Client: How does a nanobody grip a site where acidic side chains sit among lysines, aromatic rings and a leucine, so that charge and greasy surface must be matched together? My target is a nuclear transport factor 2 family protein from Methanolobus.

Target: MNLNRSNRSTEEVFEDHLRLAKELNYKDDMKKNYSEDCIILTTKGKFSGYDGITYLAELLNEELPDAKFEYTNKLVEGNVAFLEWKGEGGNRYVDDGTDSFVIEHGRVVAQTIHYTVKNKSEKI

Starting nanobody: QVQLVESGGGLVQAEGSLRLSCLVSGDILSRYIAGWYRQAPGKQREFVARILLLTSTEYADSVRGRFTISKDNSKKTLYLQMGSLQPEDTAVYYCRLTGADDYWGQGTQVTVSS

Predicted structure:
């Protein structure tokens, strides 16, 4: 059970998550913006909690070293947020990044993630 | 199927040292976050140390400076070097691989006598 008072809006949580993600600071991000019981569904499988976030963030950092992200579309309605994004790092990039979030009591409680990692030599 | 087998536990006097090993039965060690956890009698299992995918290490405050985690991918083995052991380190130690799947070993007993 999260004992923190839910005084942040969906937009505030979503924007803080995006700021920390852009800073490549998943450790602060998960503690501030995620429920310890969060569920994360991805093309790589189902993950949960801080261990799940740690693995997924570490994997993305390996896939896109020192990644630079661009958030190309952001939508918020009620307690749901939607994100489209691009990223690049090393000789790789993502141009189809898509996340959805369910945010309750000031924390992400569910997220879906889809993206495809491509090599820059394959851009042609 | 993947199996994790810990070894190297035993009885040691306070201030002594032990080295734990965890043999992984598949060629997956490099693709997982590898770590050690422990459980003392009557207590919850707690984090000890781990190696992240980008190879940085993290330690519980209670073991920082005394324990060193390492791995050898070619030998499919995760290690925990434990120094300056105290009676409070007495526990069953488990290795764990965290990733697309979550694997645990059976555990090895470490007992530190005063």
């Amino acid at each position: 059970m999260n004992l923190n008072r839910s005084n942040r809006s969906t937009e505030e949580v979503f924007e803080d998550h995006l700021r920390l993600a852009k800073e490549l600071n998943y450790k602060d991000d998960m503690k501030k913006n995620y429920s310890e019981d969060c569920i994360i569904l991805t093309t790589k499988g189902k993950f949960s909690g801080y261990d799940g976030i740690t693995y997924l963030a570490e994997l993305l950092n390996e896939e896109l070293p020192d990644a630079k992200f661009e958030y190309t579309n952001k939508l918020v309605e009620g307690n749901v947020a939607f994100l489209e994004w691009k990223g690049e790092g090393g000789n790789r990039y993502v141009d189809d990044g898509t996340d959805s979030f369910v945010i309750e009591h000031g924390r992400v409680v569910a997220q879906t993630i889809h993206y495809t990692v491509k090599n820059k030599s394959e851009k042609i | 199927q993947v199996q994790l087998v810990e070894s190297g536990g035993g009885l040691v006097q306070a201030e002594g040292s032990l080295r734990l090993s965890c043999l992984v039965s598949g060629d997956i060690l490099s693709r997982y976050i590898a770590g050690w956890y422990r459980q003392a009698p009557g207590k919850q299992r707690e984090f000890v140390a781990r190696i992240l995918l980008l190879t940085s290490t993290e330690y519980a405050d209670s073991v920082r400076g005394r324990f060193t985690i390492s791995k050898d991918n070619s030998k499919k083995t995760l290690y925990l070097q434990m120094g300056s052991l105290q009676p409070e380190d007495t526990a069953v130690y488990y290795c764990r691989l965290t990733g697309a799947d979550d694997y645990w070993g059976q555990g090895t007993q470490v007992t530190v006598s005063s």

Consultant: Every structure and binding effect discussed here is computed, not measured. Numbering runs sequentially along each chain, without an antibody scheme.

The site is mostly helical. The binder's Ile33, in CDR1, rests on target Thr54 and Tyr55, while Leu52, Leu53 and Leu54 in CDR2 together cover target Tyr55, Glu58, Leu59 and Glu62. Binder Arg50 and Arg96 form salt bridges with target Asp51, and the binder's own Glu58 pairs with target Lys27.

Client: Could the binder mutations p.Leu54Arg/p.Arg96Ser boost affinity?

Consultant: No, predicted binding drops sharply. Binder Leu54 normally lies against target Glu62, and Arg96 in CDR3 pairs with target Asp51. The variant has no reliable placement. Losing that charge pair may matter, but the two mutations cannot be separated.

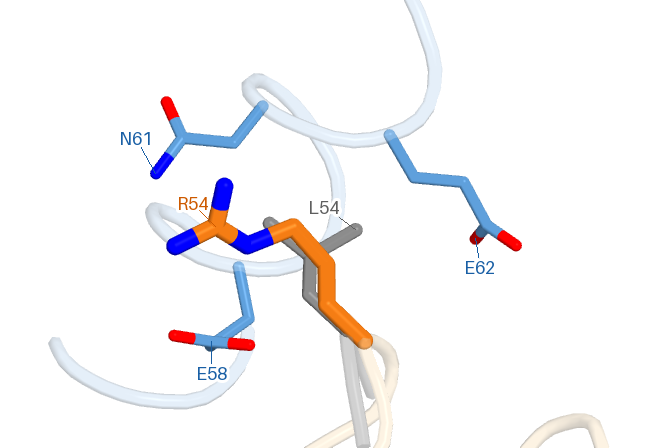
Binder p.Leu54Arg is overlaid on the earlier pose, with the old side chain gray, the new one orange and target Glu58, Asn61 and Glu62 blue. Dashes in these pictures mark polar contacts in a single prediction; the text counts only contacts that most of the models share.

Client: p.Arg96Asn/p.Thr98Ile: keep or toss?

Consultant: Toss; modelled binding is far worse, with no convincing pose. Binder Thr98 only grazes target Asp51 and Tyr55, whereas Arg96 supplies a salt bridge that neutral asparagine cannot. That makes the lost charge a suspect, though unproven.

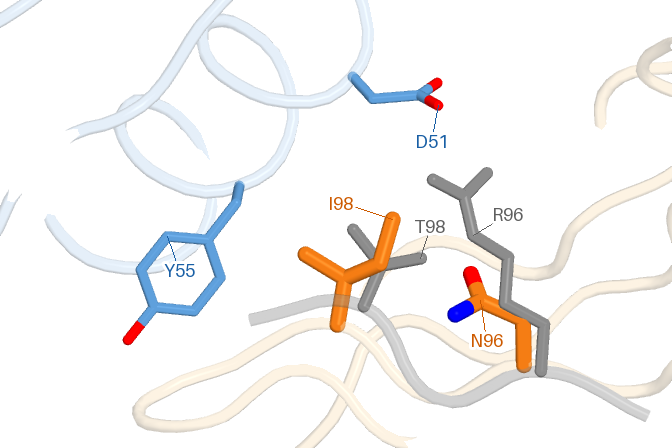
Binder p.Arg96Asn/p.Thr98Ile appears beside target Asp51 and Tyr55.

Client: Would you expect p.Arg50Leu/p.Leu52Ala to loosen the hold?

Consultant: Yes, it is predicted to loosen greatly. CDR2 gives up a charge facing target Asp51 and most of a side chain lying on target Glu58. Either loss could explain why no dependable complex emerges.

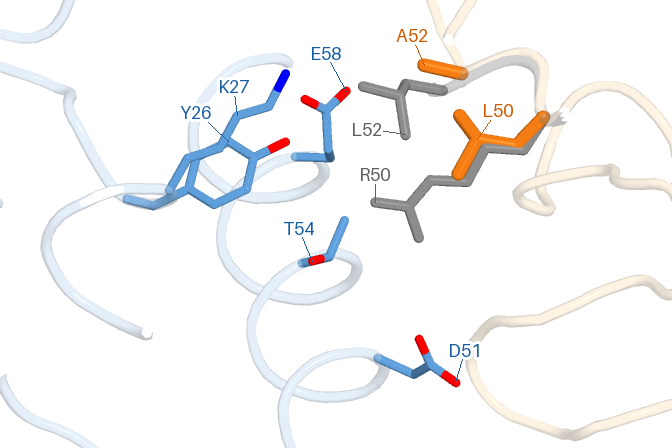
Binder p.Arg50Leu/p.Leu52Ala is overlaid on the earlier pose near target Tyr26, Lys27, Asp51, Thr54 and Glu58.

Client: For my report, what is the expected effect of p.Leu52Ala/p.Thr98Ile?

Consultant: It is expected to diminish binding severely. Both binder arginines facing target Asp51 remain, yet the pose is uncertain. Alanine may be too short to replace leucine against target Glu58, although the second mutation clouds that reading.

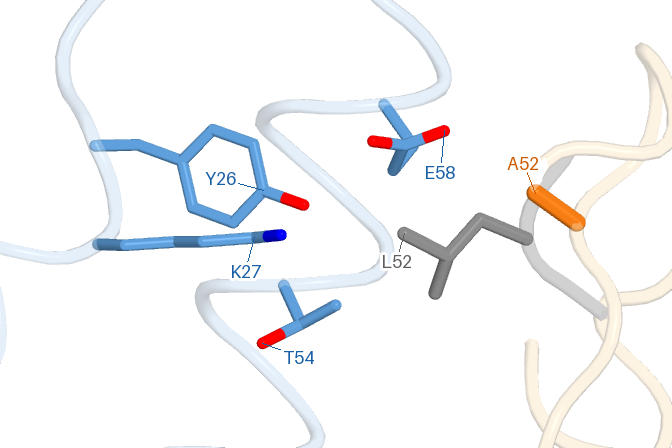
Binder p.Leu52Ala is overlaid on the earlier pose near target Tyr26, Lys27, Thr54 and Glu58.

Client: Where does p.Ser56Arg land relative to the best design so far?

Consultant: Far below it in predicted binding, and without a trustworthy pose. Binder Ser56, in CDR2, has no lasting contact with the target, so the contacts do not explain this.

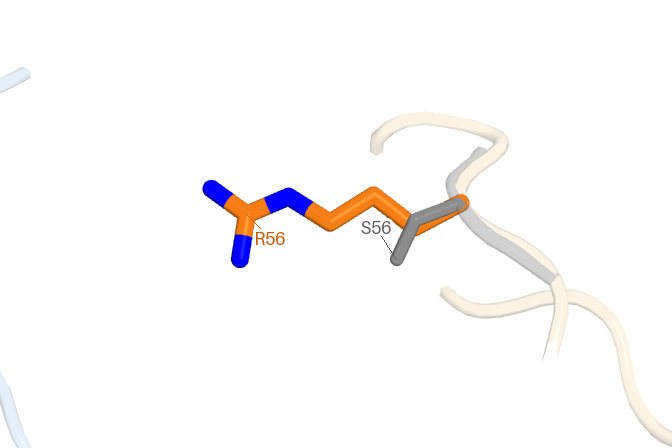
Binder p.Ser56Arg is overlaid on the earlier pose, with no target residue close enough to draw.

Client: I'm worried p.Leu54Val might wreck binding. Should I be?

Consultant: No, computed binding is about level. Valine loses leucine's backbone hydrogen bond to target Glu58 but nestles against target Asn61 and Glu62. Elsewhere, binder Ile33 gains contact with target Glu58, while binder Arg50 loses its salt bridge. A smaller aliphatic side chain seems tolerable here, but the starting design stays.

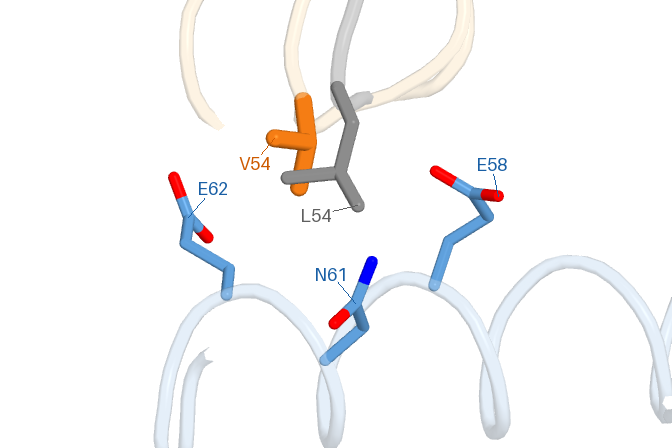
Binder p.Leu54Val appears beside target Glu58, Asn61 and Glu62.

Client: Could p.Leu53Met strengthen binding?

Consultant: No, it is predicted to weaken it greatly. Binder Leu53 sits against target Tyr55, Glu58 and Leu59, with a backbone hydrogen bond to that glutamate. Methionine yields no secure pose despite being hydrophobic, which suggests that leucine's branched shape matters.

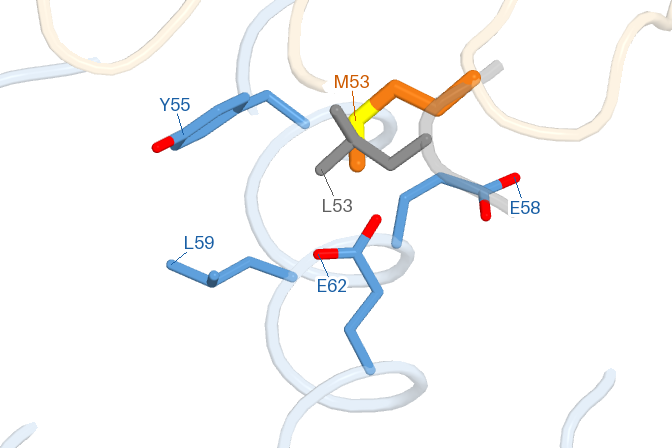
Binder p.Leu53Met appears beside target Tyr55, Glu58, Leu59 and Glu62.

Client: Keep or toss p.Ile28Asp?

Consultant: Keep; predicted binding improves, and this becomes the best design so far. Neither residue at this CDR1 position touches the target consistently, so the contacts offer no explanation. Aspartate might simply suit a water-facing spot.

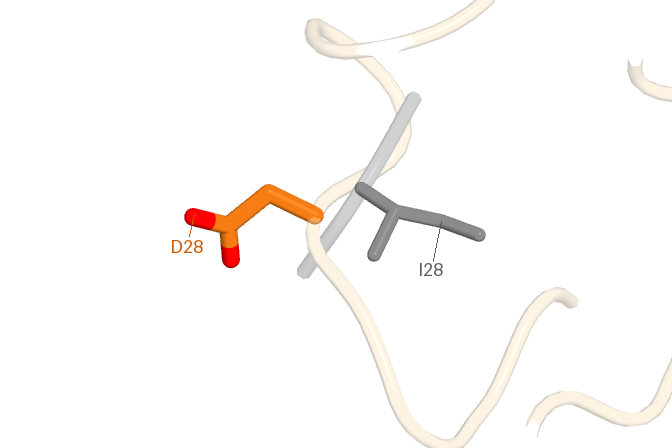
Binder p.Ile28Asp appears with no target residue close enough to draw.

Client: With binder Asp28 carried forward, would p.Leu52Met/p.Gly99His loosen the hold?

Consultant: Yes, drastically in the model, leaving the pose unresolved. Before the change, binder Leu52 leans on target Glu58, and Gly99 in CDR3 skims target Phe47 and Tyr55. Methionine may fit poorly, or histidine may crowd those rings.

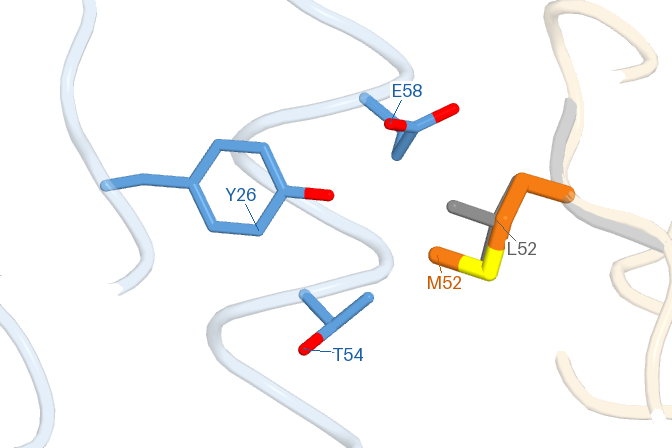
Binder p.Leu52Met is overlaid on the earlier pose near target Tyr26, Thr54 and Glu58.

Client: In short, what should p.Arg50Tyr/p.Leu54Tyr do?

Consultant: It is expected to diminish binding greatly. Bulky rings replace the binder's charge at target Asp51 and its leucine at target Glu62. No credible placement results, and either mutation could be responsible.

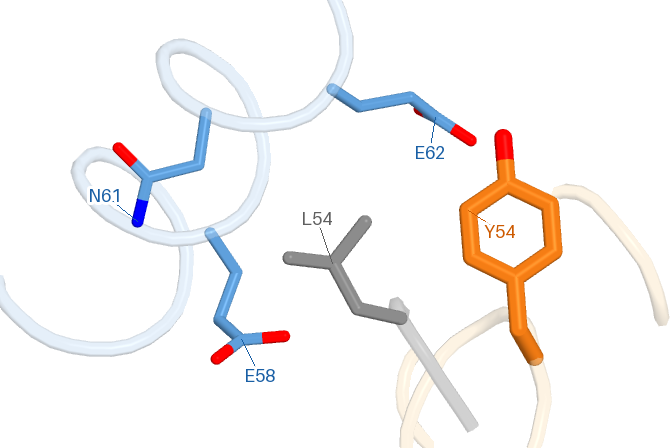
Binder p.Leu54Tyr is overlaid on the earlier pose near target Glu58, Asn61 and Glu62.

Client: Where does p.Asp28Leu/p.Leu54Gln land?

Consultant: Below the best design so far, as predicted. Binder Gln54 meets target Asn61 but gives up the hydrogen bond to target Glu58 and the contact with Glu62. Binder position 28 still makes no regular contact, yet loses its favorable aspartate, so both changes may cost something.

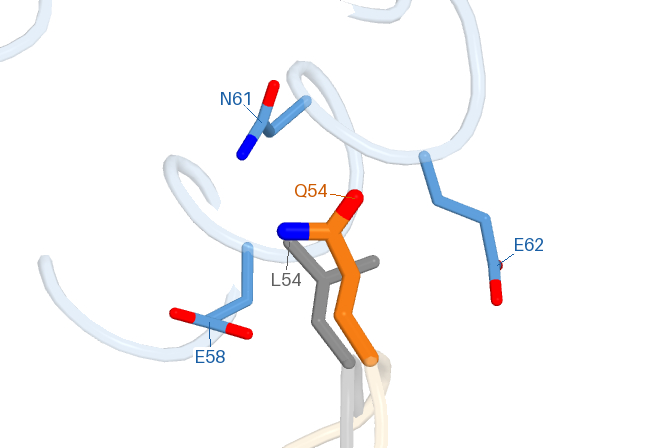
Binder p.Leu54Gln appears beside target Glu58, Asn61 and Glu62.

Client: Should I worry about p.Leu54Phe?

Consultant: Yes, binding is predicted to worsen sharply. The backbone hydrogen bond to target Glu58 survives, but the packing against target Glu62 goes. Valine does the reverse at no evident cost, suggesting that side-chain fit matters more here than that bond.

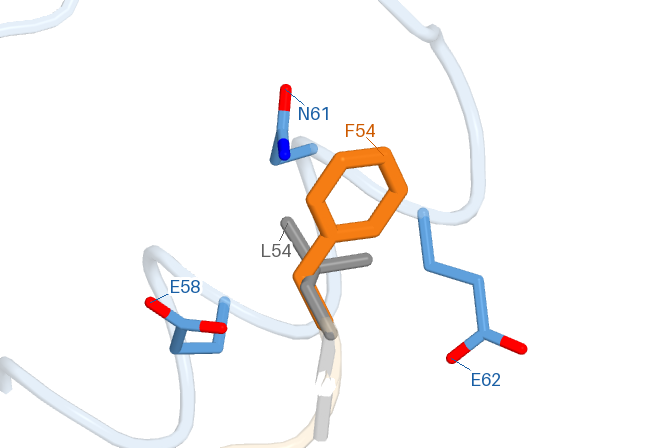
Binder p.Leu54Phe appears beside target Glu58, Asn61 and Glu62.

Client: Could p.Leu53Tyr/p.Leu54Val boost affinity?

Consultant: No, modelled binding falls steeply, with no settled pose. Valine alone is tolerated in the starting design, so suspicion falls on tyrosine, which may be too large for leucine's place among target Tyr55, Glu58 and Leu59.

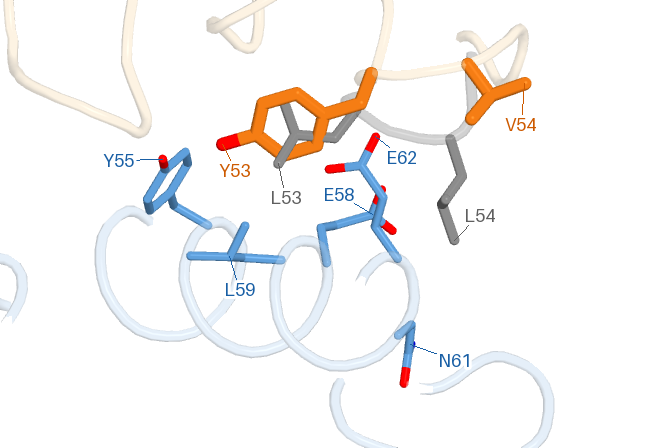
Binder p.Leu53Tyr/p.Leu54Val is overlaid on the earlier pose near target Tyr55, Glu58, Leu59, Asn61 and Glu62.

Client: And p.Leu53Tyr/p.Gly99Ala: keep or toss?

Consultant: Toss; predicted binding is much worse and the placement doubtful. Binder Leu53 and Gly99 both border target Tyr55, the glycine only lightly. Tyrosine again looks a poor substitute for leucine, though alanine's share is unknown.

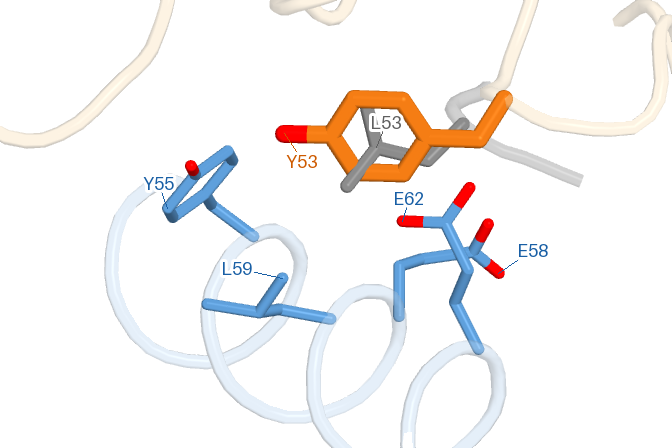
Binder p.Leu53Tyr is overlaid on the earlier pose near target Tyr55, Glu58, Leu59 and Glu62.

Client: Would you expect p.Arg50Lys/p.Thr98Asn to loosen the grip?

Consultant: Yes, the computed grip loosens. Binder Lys50 keeps the charge but not the salt bridge to target Asp51, perhaps for lack of reach. Binder Asn98, like threonine, merely brushes target Asp51 and Tyr55. The same bridge vanishes harmlessly with p.Leu54Val, so its loss may not be the whole explanation.

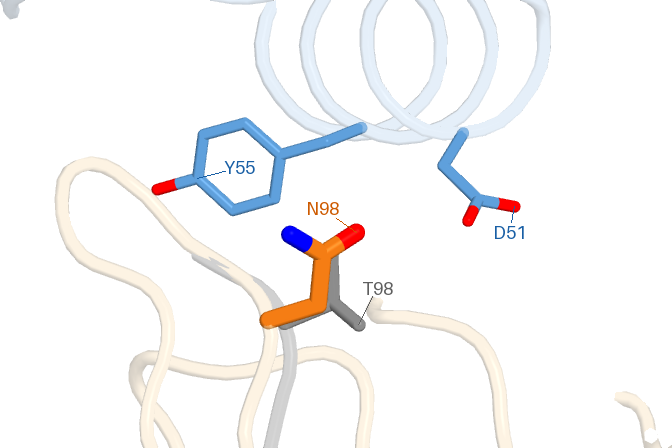
Binder p.Thr98Asn appears beside target Asp51 and Tyr55.

Client: What effect should I report for p.Gly99Tyr/p.Ala100Trp?

Consultant: It is expected to diminish binding heavily. These small CDR3 residues lightly touch target Phe47 and Tyr55, with Ala100 also near target Lys44 and Lys46. Two large rings may not fit there, though the variant's pose is too uncertain to tell.

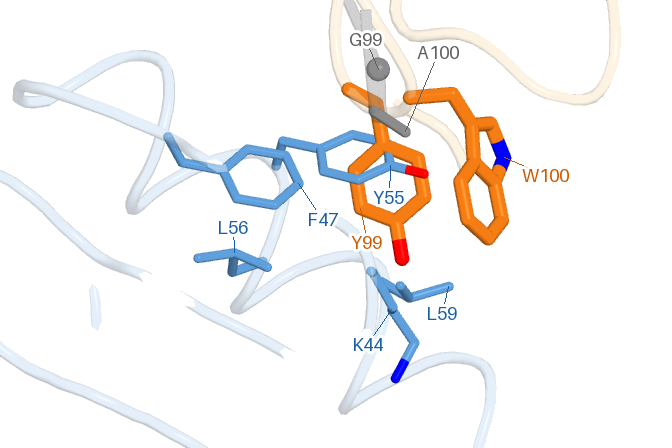
Binder p.Gly99Tyr/p.Ala100Trp is overlaid on the earlier pose near target Lys44, Phe47, Tyr55, Leu56 and Leu59.

Client: Where does p.Ala100Ser land against the best design so far?

Consultant: On par in predicted binding, so alanine stays. Serine trades several glancing contacts for firmer contact with target Phe47. There seems to be room for a hydroxyl, but no reward for it.

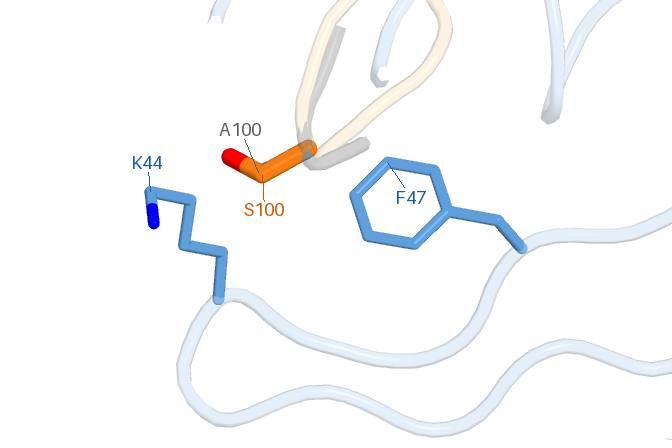
Binder p.Ala100Ser appears beside target Lys44 and Phe47.

Client: I'm worried p.Thr98Ile/p.Gly99Ser might wreck binding. Should I be?

Consultant: No, it is predicted to enhance binding, and both mutations are kept. Faint contacts become real packing: binder Ile98 against target Asp51, and binder Ser99 against target Tyr55. Binder Arg31 also gains a backbone hydrogen bond to target Tyr55, and binder Ala100 settles on target Gly45.

Modest enlargement probably fills spare space, but neither mutation can be credited alone. Since p.Thr98Ile also appears in two losing rounds, its partners there look the likelier culprits.

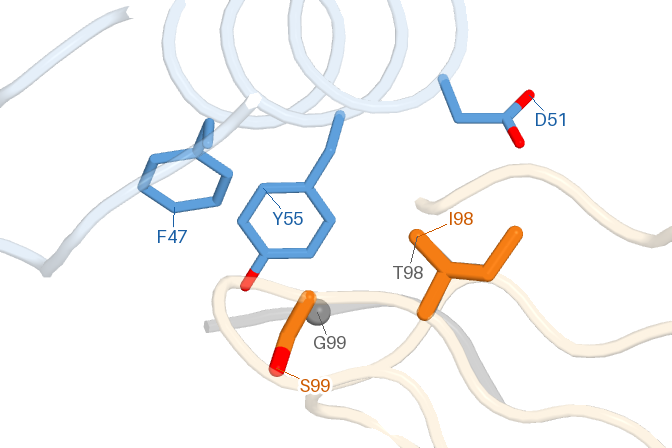
Binder p.Thr98Ile/p.Gly99Ser appears beside target Phe47, Asp51 and Tyr55.

Client: Which design is best overall?

Consultant: The one carrying p.Ile28Asp/p.Thr98Ile/p.Gly99Ser. Its predicted binding is far better than the starting design's, with moderate confidence in the modelled interface.

Final nanobody: QVQLVESGGGLVQAEGSLRLSCLVSGDDLSRYIAGWYRQAPGKQREFVARILLLTSTEYADSVRGRFTISKDNSKKTLYLQMGSLQPEDTAVYYCRLISADDYWGQGTQVTVSS

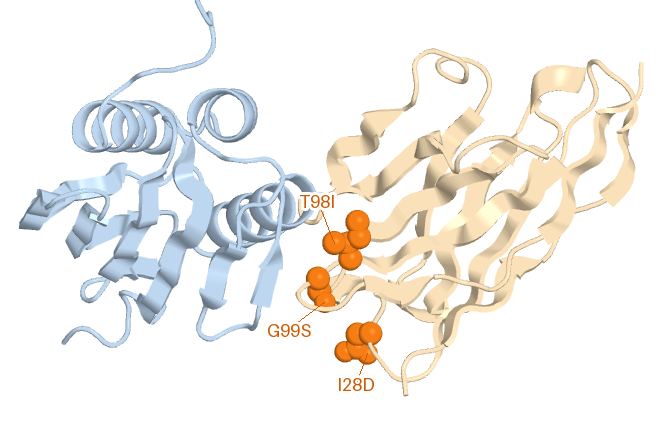
The whole final complex shows the target in pale blue, the binder in pale orange and the side chains that differ from the start as orange spheres.

Client: So what does this target want from a binder?

Consultant: The predictions favor branched aliphatic side chains against the target's helical surface from Thr54 to Glu62, despite its acidic residues. On the binder, that means leucines at 52 and 53 and leucine or valine at 54, alongside the unvaried Ile33.

They also favor keeping binder Arg50 and Arg96 opposite target Asp51, although neither is mutated alone. The pairing of binder Glu58 with target Lys27 persists in the final design, its importance untested.

In CDR3 they favor Ile98 together with Ser99, and a small residue at 100. Away from the contacts, they prefer aspartate at binder position 28 and disfavor arginine at 56, for unclear reasons. The other things to avoid are methionine at binder position 53 and aromatic rings at 53, 54, 99 or 100. Every variant with such a ring is predicted to bind far worse, though only Phe54 is examined by itself.